# Mutating a minibinder against imidazole glycerol-phosphate synthase

The target is imidazole glycerol-phosphate synthase from Gammaproteobacteria: MLRTRVIPALLIDGQGLVKTVKFKKPQYIGDASNSCRIYNQMEVDELMLFDIKASSNKKSIQFKMIEKIVSECFMPICYGGGVKSIDDFKTLFRIGVEKVSVSSLMFENKDVIQSAIKIFGSQSIVGVLDVKSSRFLKKKQIYIYNGKKKIQMPIEEAVELIKEIGFGELIVNSIDREGTWTGFDCELVRYFSERLDIPVVALGGAGSKEDIRHAVYEGHASAVALGSMAVFQSKGMGVLIKFPKLNEIKKILE

The starting binder has 64 residues: SNKERARKYGLFYLNMQREAEKNGAVNAEFIKEVFKKRVELALEEYGVSIDDPEFADIKEVFFD

The two are predicted to dock like this:
Amino acid sequence: MLRTRVIPALLIDGQGLVKTVKFKKPQYIGDASNSCRIYNQMEVDELMLFDIKASSNKKSIQFKMIEKIVSECFMPICYGGGVKSIDDFKTLFRIGVEKVSVSSLMFENKDVIQSAIKIFGSQSIVGVLDVKSSRFLKKKQIYIYNGKKKIQMPIEEAVELIKEIGFGELIVNSIDREGTWTGFDCELVRYFSERLDIPVVALGGAGSKEDIRHAVYEGHASAVALGSMAVFQSKGMGVLIKFPKLNEIKKILE
Amino acid sequence: SNKERARKYGLFYLNMQREAEKNGAVNAEFIKEVFKKRVELALEEYGVSIDDPEFADIKEVFFD
């Protein structure tokens, strides 16, 4: 039986790792390369890296830093942030990144993504949807640039766009729950997992190991991503690079 | 064990390569060389020979 992947999802800001709450007020965690080396020693299944400055178009892709992390880590790496061209995809893959994720690009230039899928294969090309509820109507709305720009596409149409583009995997992130320790938005995850034939990764809100179980059983997630739980001792406590052990994950999913 | 760790990562790259071929990637040889390099790094790190019979499936794809 295939085991559900449980993946540290790390935010990079310059040379550092940060953690946000609802994409706001970044808190410094530690040096990015040193922190990733610790996860390598923990033998995690995969690692997700998101460069928040590159994602918001404030800075370009930090190829040298990514190359350093890749050279020191033996788990598969998914990188997202600032990817805009076929050359960006090719450079990241040549460096040794196994998967490349895109968010804003899906709405700004889908043709580049479709070309990358044709050239490199859909298995390495990942879509990311950042979703936030409107305050008044509780309507699920898509955002880009780390939650700063609303996309006028309903999530129903986003399903069709994702199918049209042909991504190999989708990460569904709840902005409302990101960094809150209140659990994944399993209804949101389930909406996509029921309508797509590709793996769906739950992101945003993990606060306990039981939340992993809920994402799998209620959300039908193929994988889950942990932000705060991977970089803090517990809710409200200090920084600690940690990760659930394999036997704990297996027990949770029994 | 080091062998189990190396096989875990090797299977990931094997599955990724099989999906790339199933998906008809135009530059499948480029992607294969990327994954092969990652497999080599994992084998070296954990001190595991590609000639170990437990790795025959991975060897067939990346080293034969």
């Amino acid at each position: 039986m295939l085991r559900t992947r449980v993946i540290p999802a790390l935010l990079i800001d310059g040379q550092g790792l940060v953690k946000t709450v609802k994409f706001k007020k970044p808190q410094y965690i530690g040096d990015a390369s040193n922190s990733c080396r610790i996860y390598n020693q923990m033998e995690v299944d995969e690692l997700m890296l998101f460069d928040i400055k590159a994602s918001s178009n404030k800075k370009s892709i930090q190829f040298k830093m990514i190359e350093k992390i890749v050279s020191e880590c033996f788990m598969p790496i998914c990188y997202g942030g600032g990817v805009k061209s076929i050359d960006d995809f090719k450079t990241l893959f040549r460096i040794g990144v196994e998967k490349v994720s895109v968010s804003s690009l899906m709405f700004e230039n889908k043709d580049v993504i479709q070309s990358a899928i044709k050239i490199f294969g859909s298995q390495s090309i990942v879509g990311v949807l950042d979703v936030k509820s409107s305050r008044f109507l509780k309507k699920k709305q898509i955002y880009i640039y780390n939650g700063k720009k609303k996309i006028q596409m309903p999530i129903e149409e986003a399903v069709e766009l994702i199918k049209e583009i042909g991504f190999g995997e989708l990460i569904v992130n709840s902005i409302d729950r990101e960094g809150t320790w209140t659990g994944f938005d399993c209804e949101l995850v389930r909406y996509f997992s029921e309508r797509l034939d590709i793996p769906v990764v739950a992101l945003g809100g993990a606060g306990s190991k039981e939340d992993i179980r809920h994402a799998v059983y209620e959300g039908h997630a193929s994988a889950v991503a942990l932000g705060s739980m991977a970089v803090f001792q517990s809710k409200g406590m200090g920084v600690l690079i940690k990760f659930p052990k394999l036997n704990e994950i297996k027990k949770i999913l029994e | 064990s080091n062998k189990e760790r190396a096989r875990k990562y090797g299977l990931f790259y094997l599955n990724m390569q099989r999906e790339a071929e199933k998906n008809g990637a135009v530059n499948a040889e480029f992607i294969k060389e990327v994954f092969k390099k990652r497999v080599e790094l994992a084998l070296e790190e954990y001190g595991v020979s590609i000639d170990d019979p437990e790795f025959a499936d991975i060897k067939e794809v990346f080293f034969d």

Two binder helices and their connecting loop cover the site. The target offers an acidic edge at Glu43 and Asp45, a hydrophobic stretch from Phe74 to Pro76, charged Glu98, an aromatic patch at Phe93 and Phe120, and a polar stretch from Ser122 to Ser124.

All structures and outcomes here are computed, and none is measured in an experiment. Each design is compared with its parent, the best design so far, and only improvements are carried forward. Mutations always refer to the binder.

## p.Tyr9Ala

Tyr9, in helix 1, lies against target Phe74, Met75 and Pro76 and hydrogen-bonds to the Val44 backbone. With alanine, predicted affinity decreases. The binder cannot be placed reliably, but a methyl group probably leaves this hydrophobic stretch uncovered.

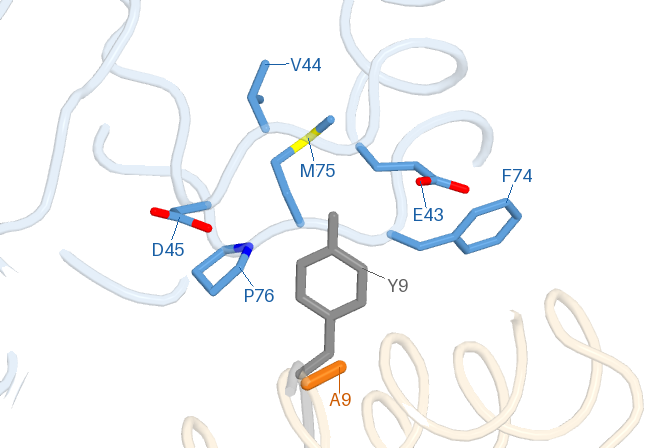
p.Tyr9Ala on the parent's pose, with the old side chain gray, the new one orange and target residues, including Phe74 and Pro76, blue. Here and below, any dashes link polar atoms that lie close in one sampled model; the text counts only contacts that most of the models share.

## p.Arg38Tyr

From helix 2, Arg38 forms a salt bridge with target Glu98 and hydrogen-bonds to the target backbone at Val70, Cys73, Met75 and Gly96. Tyrosine makes predicted binding much weaker. No dependable pose emerges; a neutral ring presumably cannot replace arginine's charge and fan of hydrogen-bond donors.

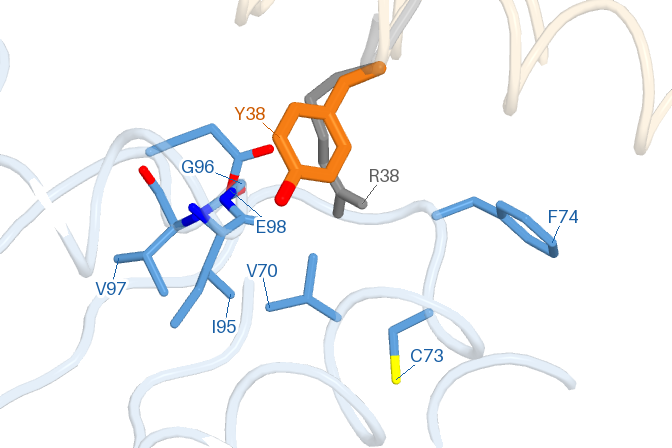
p.Arg38Tyr on the parent's pose, near target Val70, Cys73 and Glu98.

## p.Ala25Trp and p.Phe30Gln

Loop residue Ala25 touches target Phe120, while Phe30 in helix 2 meets target Lys90, Phe93, Arg94 and Phe120. Predicted affinity is essentially unchanged. Trp25 covers target Phe93, Ile119 and Phe120, whereas Gln30 keeps only Arg94, so the added ring may offset the lost one.

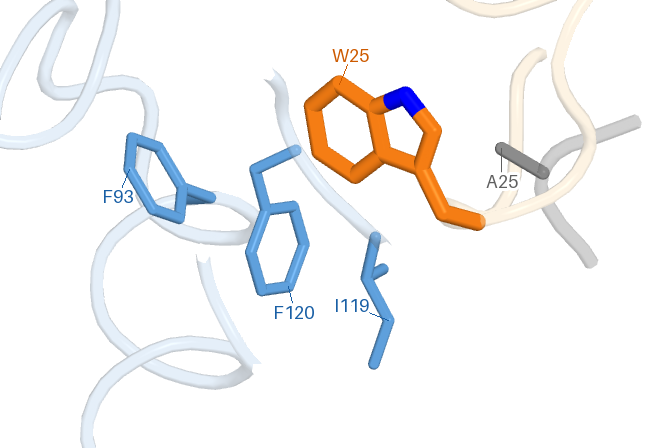
p.Ala25Trp near target Phe93, Ile119 and Phe120, with the parent overlaid on the new pose.

## p.Gly24Asp and p.Leu41Trp

Gly24 in the loop grazes target Lys118, and Leu41 in helix 2 rests on target Phe74. Predicted affinity falls, and the pose becomes uncertain. The loop may need glycine's flexibility, or tryptophan may be too bulky; neither mutation is tested alone.

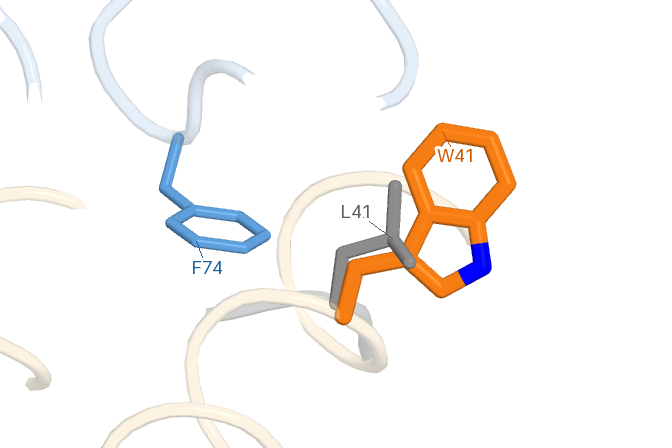
p.Leu41Trp on the parent's pose, beside target Phe74.

## p.Asn23Gln

At the end of helix 1, Asn23 hydrogen-bonds to target Ser122 and Gln123. Predicted binding is stronger with glutamine, and this design becomes the parent. Gln23 touches target Gly121 and bonds to both the backbone and side chain of Ser122, probably helped by its longer reach.

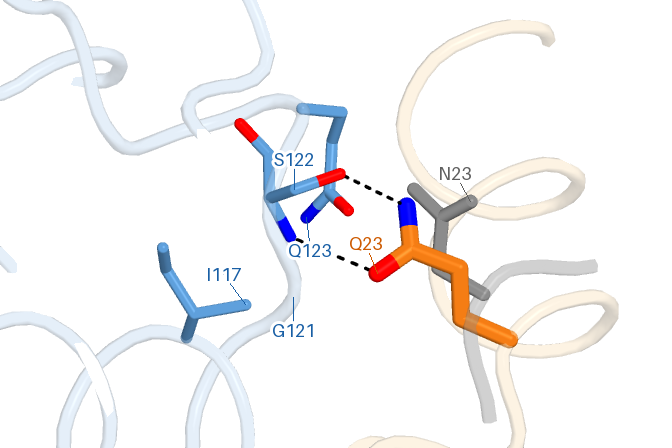
p.Asn23Gln beside target Gly121, Ser122 and Gln123.

## p.Arg5Lys and p.Glu45Phe

Arg5 in helix 1 forms a salt bridge with target Glu43, and Glu45 in helix 2 touches target Phe74. Predicted affinity decreases. Lys5 keeps the bridge and Phe45 adds target Asn40, but binder Phe12 loses target Glu98 and Lys99. That loss may matter, though it cannot be traced to either mutation.

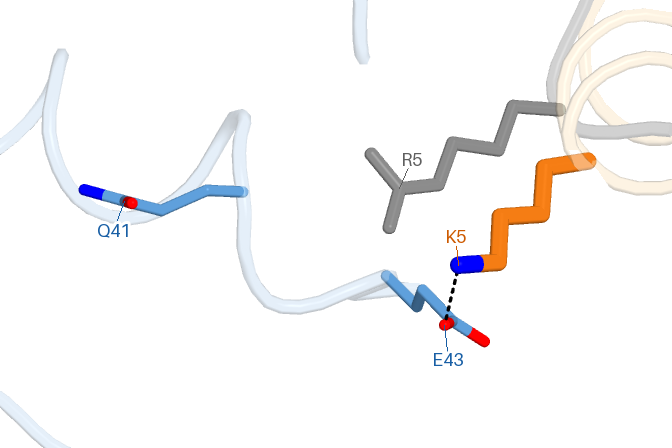
p.Arg5Lys beside target Gln41 and Glu43.

## p.Phe35Tyr

Phe35, in helix 2, leans on target Glu98. With tyrosine, predicted affinity rises, and the mutation is kept. Tyr35 trades that contact for a hydrogen bond to target Gln123, suggesting that a hydroxyl suits these polar surroundings.

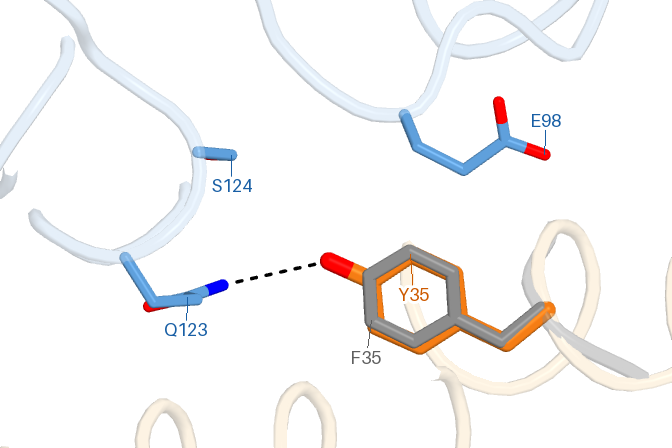
p.Phe35Tyr near target Glu98, Gln123 and Ser124.

## p.Ile31Leu

Ile31, in helix 2, sits against target Phe93 and Phe120. Leucine increases predicted affinity, giving a new parent. It touches the same rings, while binder Val26 and Asn27 gain packing against target Ile119 and Phe120, respectively. Moving the side-chain branch may let the loop settle, although Tyr35 loses its hydrogen bond.

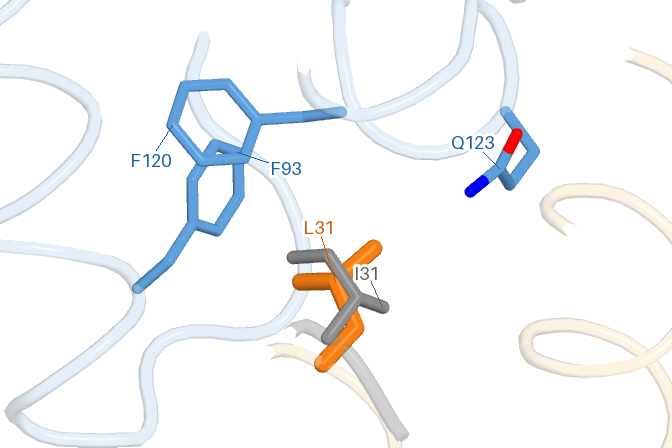
p.Ile31Leu beside target Phe93 and Phe120.

## p.Ala20Arg

Ala20, in helix 1, only brushes target Phe120 and Gln123. Predicted affinity falls sharply with arginine. Arg20 hydrogen-bonds to target Ser124 and the Phe120 backbone, but binder Val26 and Val34 lose hydrophobic contacts. Fitting a large, charged group here probably costs more than its bonds repay.

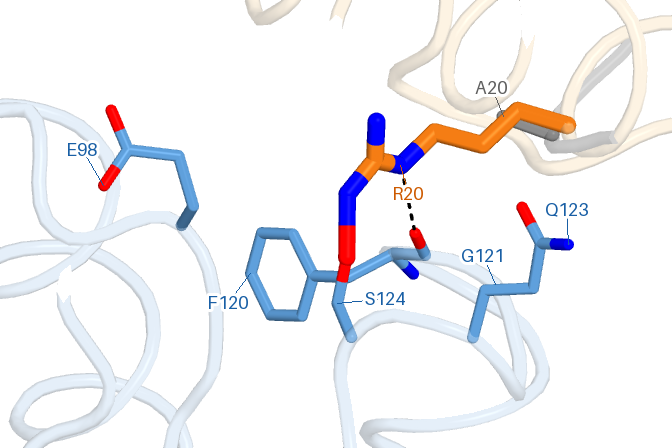
p.Ala20Arg near target Phe120, Gln123 and Ser124.

## p.Glu19Gln

Glu19, in helix 1, lies against target Gln123. Removing its charge leaves predicted binding about the same. Gln19 makes the same contact, which apparently needs no charge.

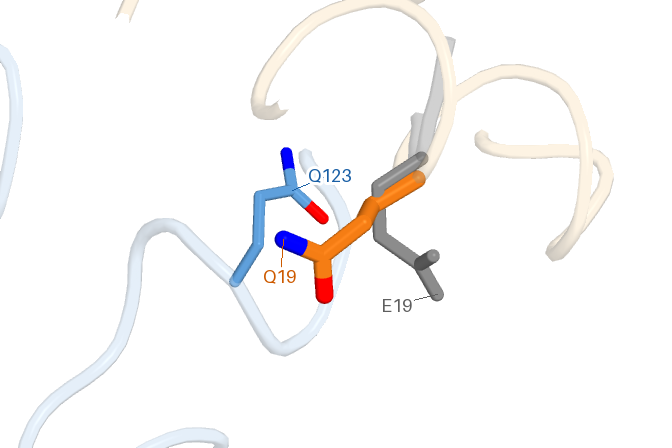
p.Glu19Gln beside target Gln123.

## p.Val26Trp

Loop residue Val26 touches target Ile119 and pairs its backbone with those of target Lys118 and Ile119. Predicted binding is far weaker with tryptophan. Trp26 reaches target Ile119 and Phe120, but the backbone bonds vanish and the binder shifts. The double ring may be too large to allow that pairing.

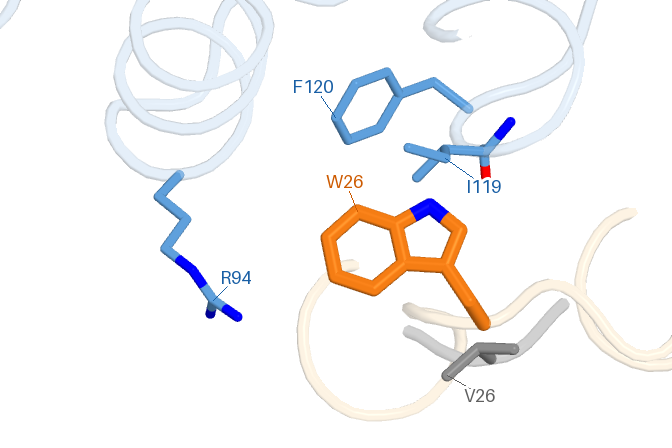
p.Val26Trp near target Ile119 and Phe120, with the parent overlaid on the new pose.

## p.Val26Tyr and p.Asn27Asp

Like Val26, its loop neighbor Asn27 bonds to the backbone of target Ile119; it also touches target Phe120. Predicted affinity increases, and both mutations pass to the new parent. The backbone bonds survive, Tyr26 adds packing against target Lys118, and Asp27 forms a salt bridge with target Lys90. Either addition, or both, could explain the gain.

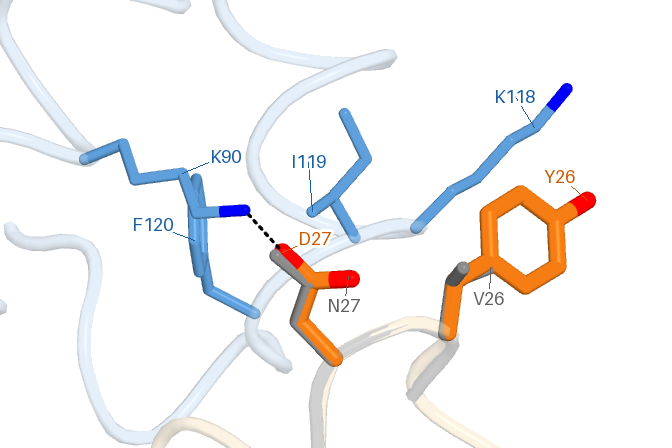
p.Val26Tyr and p.Asn27Asp near target Lys90, Lys118, Ile119 and Phe120.

## p.Glu19Gln on the current parent

Glu19 still touches target Gln123 after the loop mutations. With glutamine, predicted affinity holds roughly steady. The contact persists, again suggesting that charge matters little here.

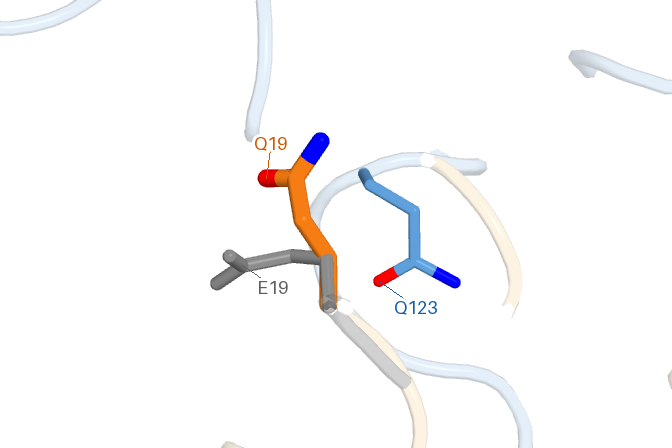
p.Glu19Gln next to target Gln123.

## p.Gln23Asn and p.Tyr26Ala

Gln23 engages target Gly121 and Ser122, while Tyr26 lies along target Lys118 and Ile119. Shortening both makes predicted binding weaker. Asn23 bonds to target Ser122 and Gln123 but misses Gly121 and the Ser122 backbone, and Ala26 keeps only its backbone bonds. Both losses may contribute.

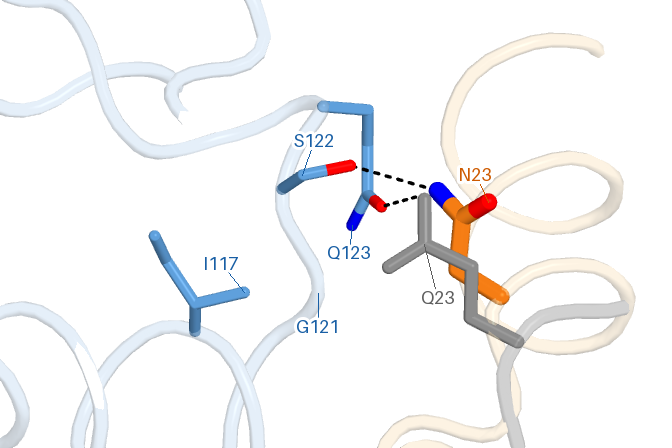
p.Gln23Asn in the double mutant, near target Gly121, Ser122 and Gln123.

## p.Gln23Asn

This design shortens only Gln23, the partner of target Gly121 and Ser122. Predicted affinity decreases. Asn23 retains just the side-chain bond to target Ser122, supporting the idea that glutamine's reach matters in itself.

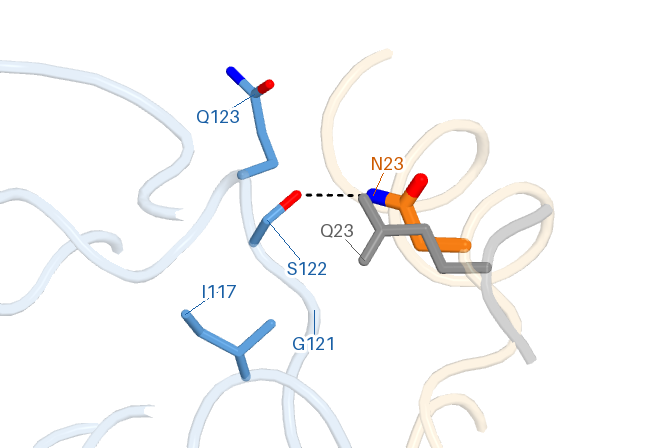
p.Gln23Asn alone, near target Gly121, Ser122 and Gln123.

## p.Tyr13Leu

Tyr13, in helix 1, touches and hydrogen-bonds to target Glu98. Predicted affinity rises with leucine, which is carried forward. Leu13 keeps the packing, while binder Tyr9 switches its hydrogen bond from target Val44 to Glu98, and binder Met16 also reaches Glu98. The smaller side chain may give its neighbors room to fit better.

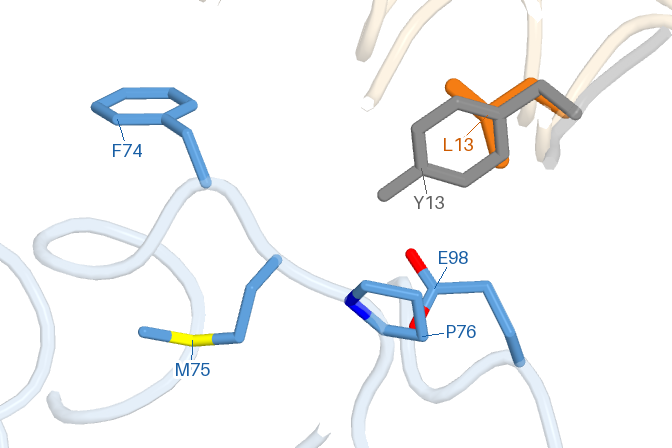
p.Tyr13Leu near target Phe74, Pro76 and Glu98.

## p.Met16Thr

Met16, in helix 1, spans target Glu98, Gln123 and Ser124. Threonine yields similar predicted binding. Thr16 touches only target Gln123, and the contacts do not explain why the loss is tolerated.

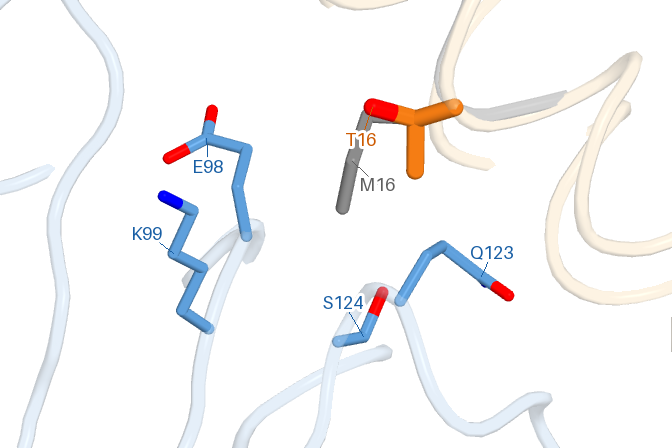
p.Met16Thr near target Glu98, Gln123 and Ser124.

## The resulting design

The best design combines p.Tyr13Leu, p.Asn23Gln, p.Val26Tyr, p.Asn27Asp, p.Ile31Leu and p.Phe35Tyr. Its predicted binding is far stronger than the starting binder's, and its interface is modelled with confidence.

Its sequence is: SNKERARKYGLFLLNMQREAEKQGAYDAEFLKEVYKKRVELALEEYGVSIDDPEFADIKEVFFD

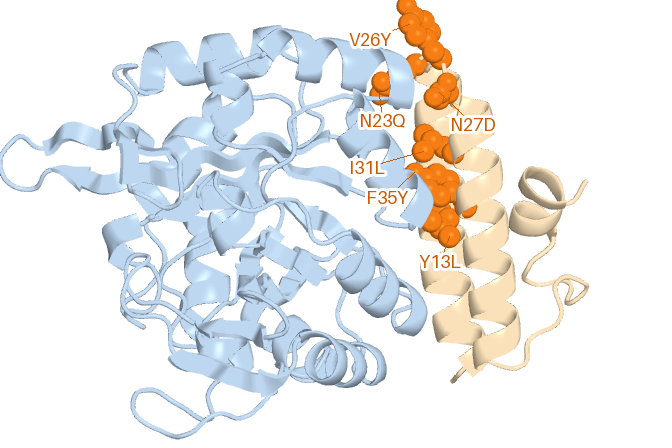
The final complex, with the target pale blue, the binder pale orange and the mutated side chains as orange spheres.

## What this target wants

The predictions favor two binder anchors: tyrosine at 9 over target Phe74 to Pro76, and arginine at 38 donating hydrogen bonds to the target backbone. Binder Phe30 and Leu31 supply hydrophobic cover for the aromatic patch. Glutamine is preferred at 23 for reaching target Ser122, leucine at 13, and tyrosine at 35, although Tyr35 ends without a direct contact.

The favored loop keeps its backbone paired with target Lys118 and Ile119, with binder Tyr26 and Asp27 supported only as a pair. Binder position 19 tolerates glutamine, and 16 tolerates threonine.

The predictions most strongly disfavor tyrosine at 38, arginine in place of the small Ala20, and tryptophan at 26. Alanine at 9 and asparagine at 23 also lower predicted affinity, as do the combinations Asp24 with Trp41 and Lys5 with Phe45.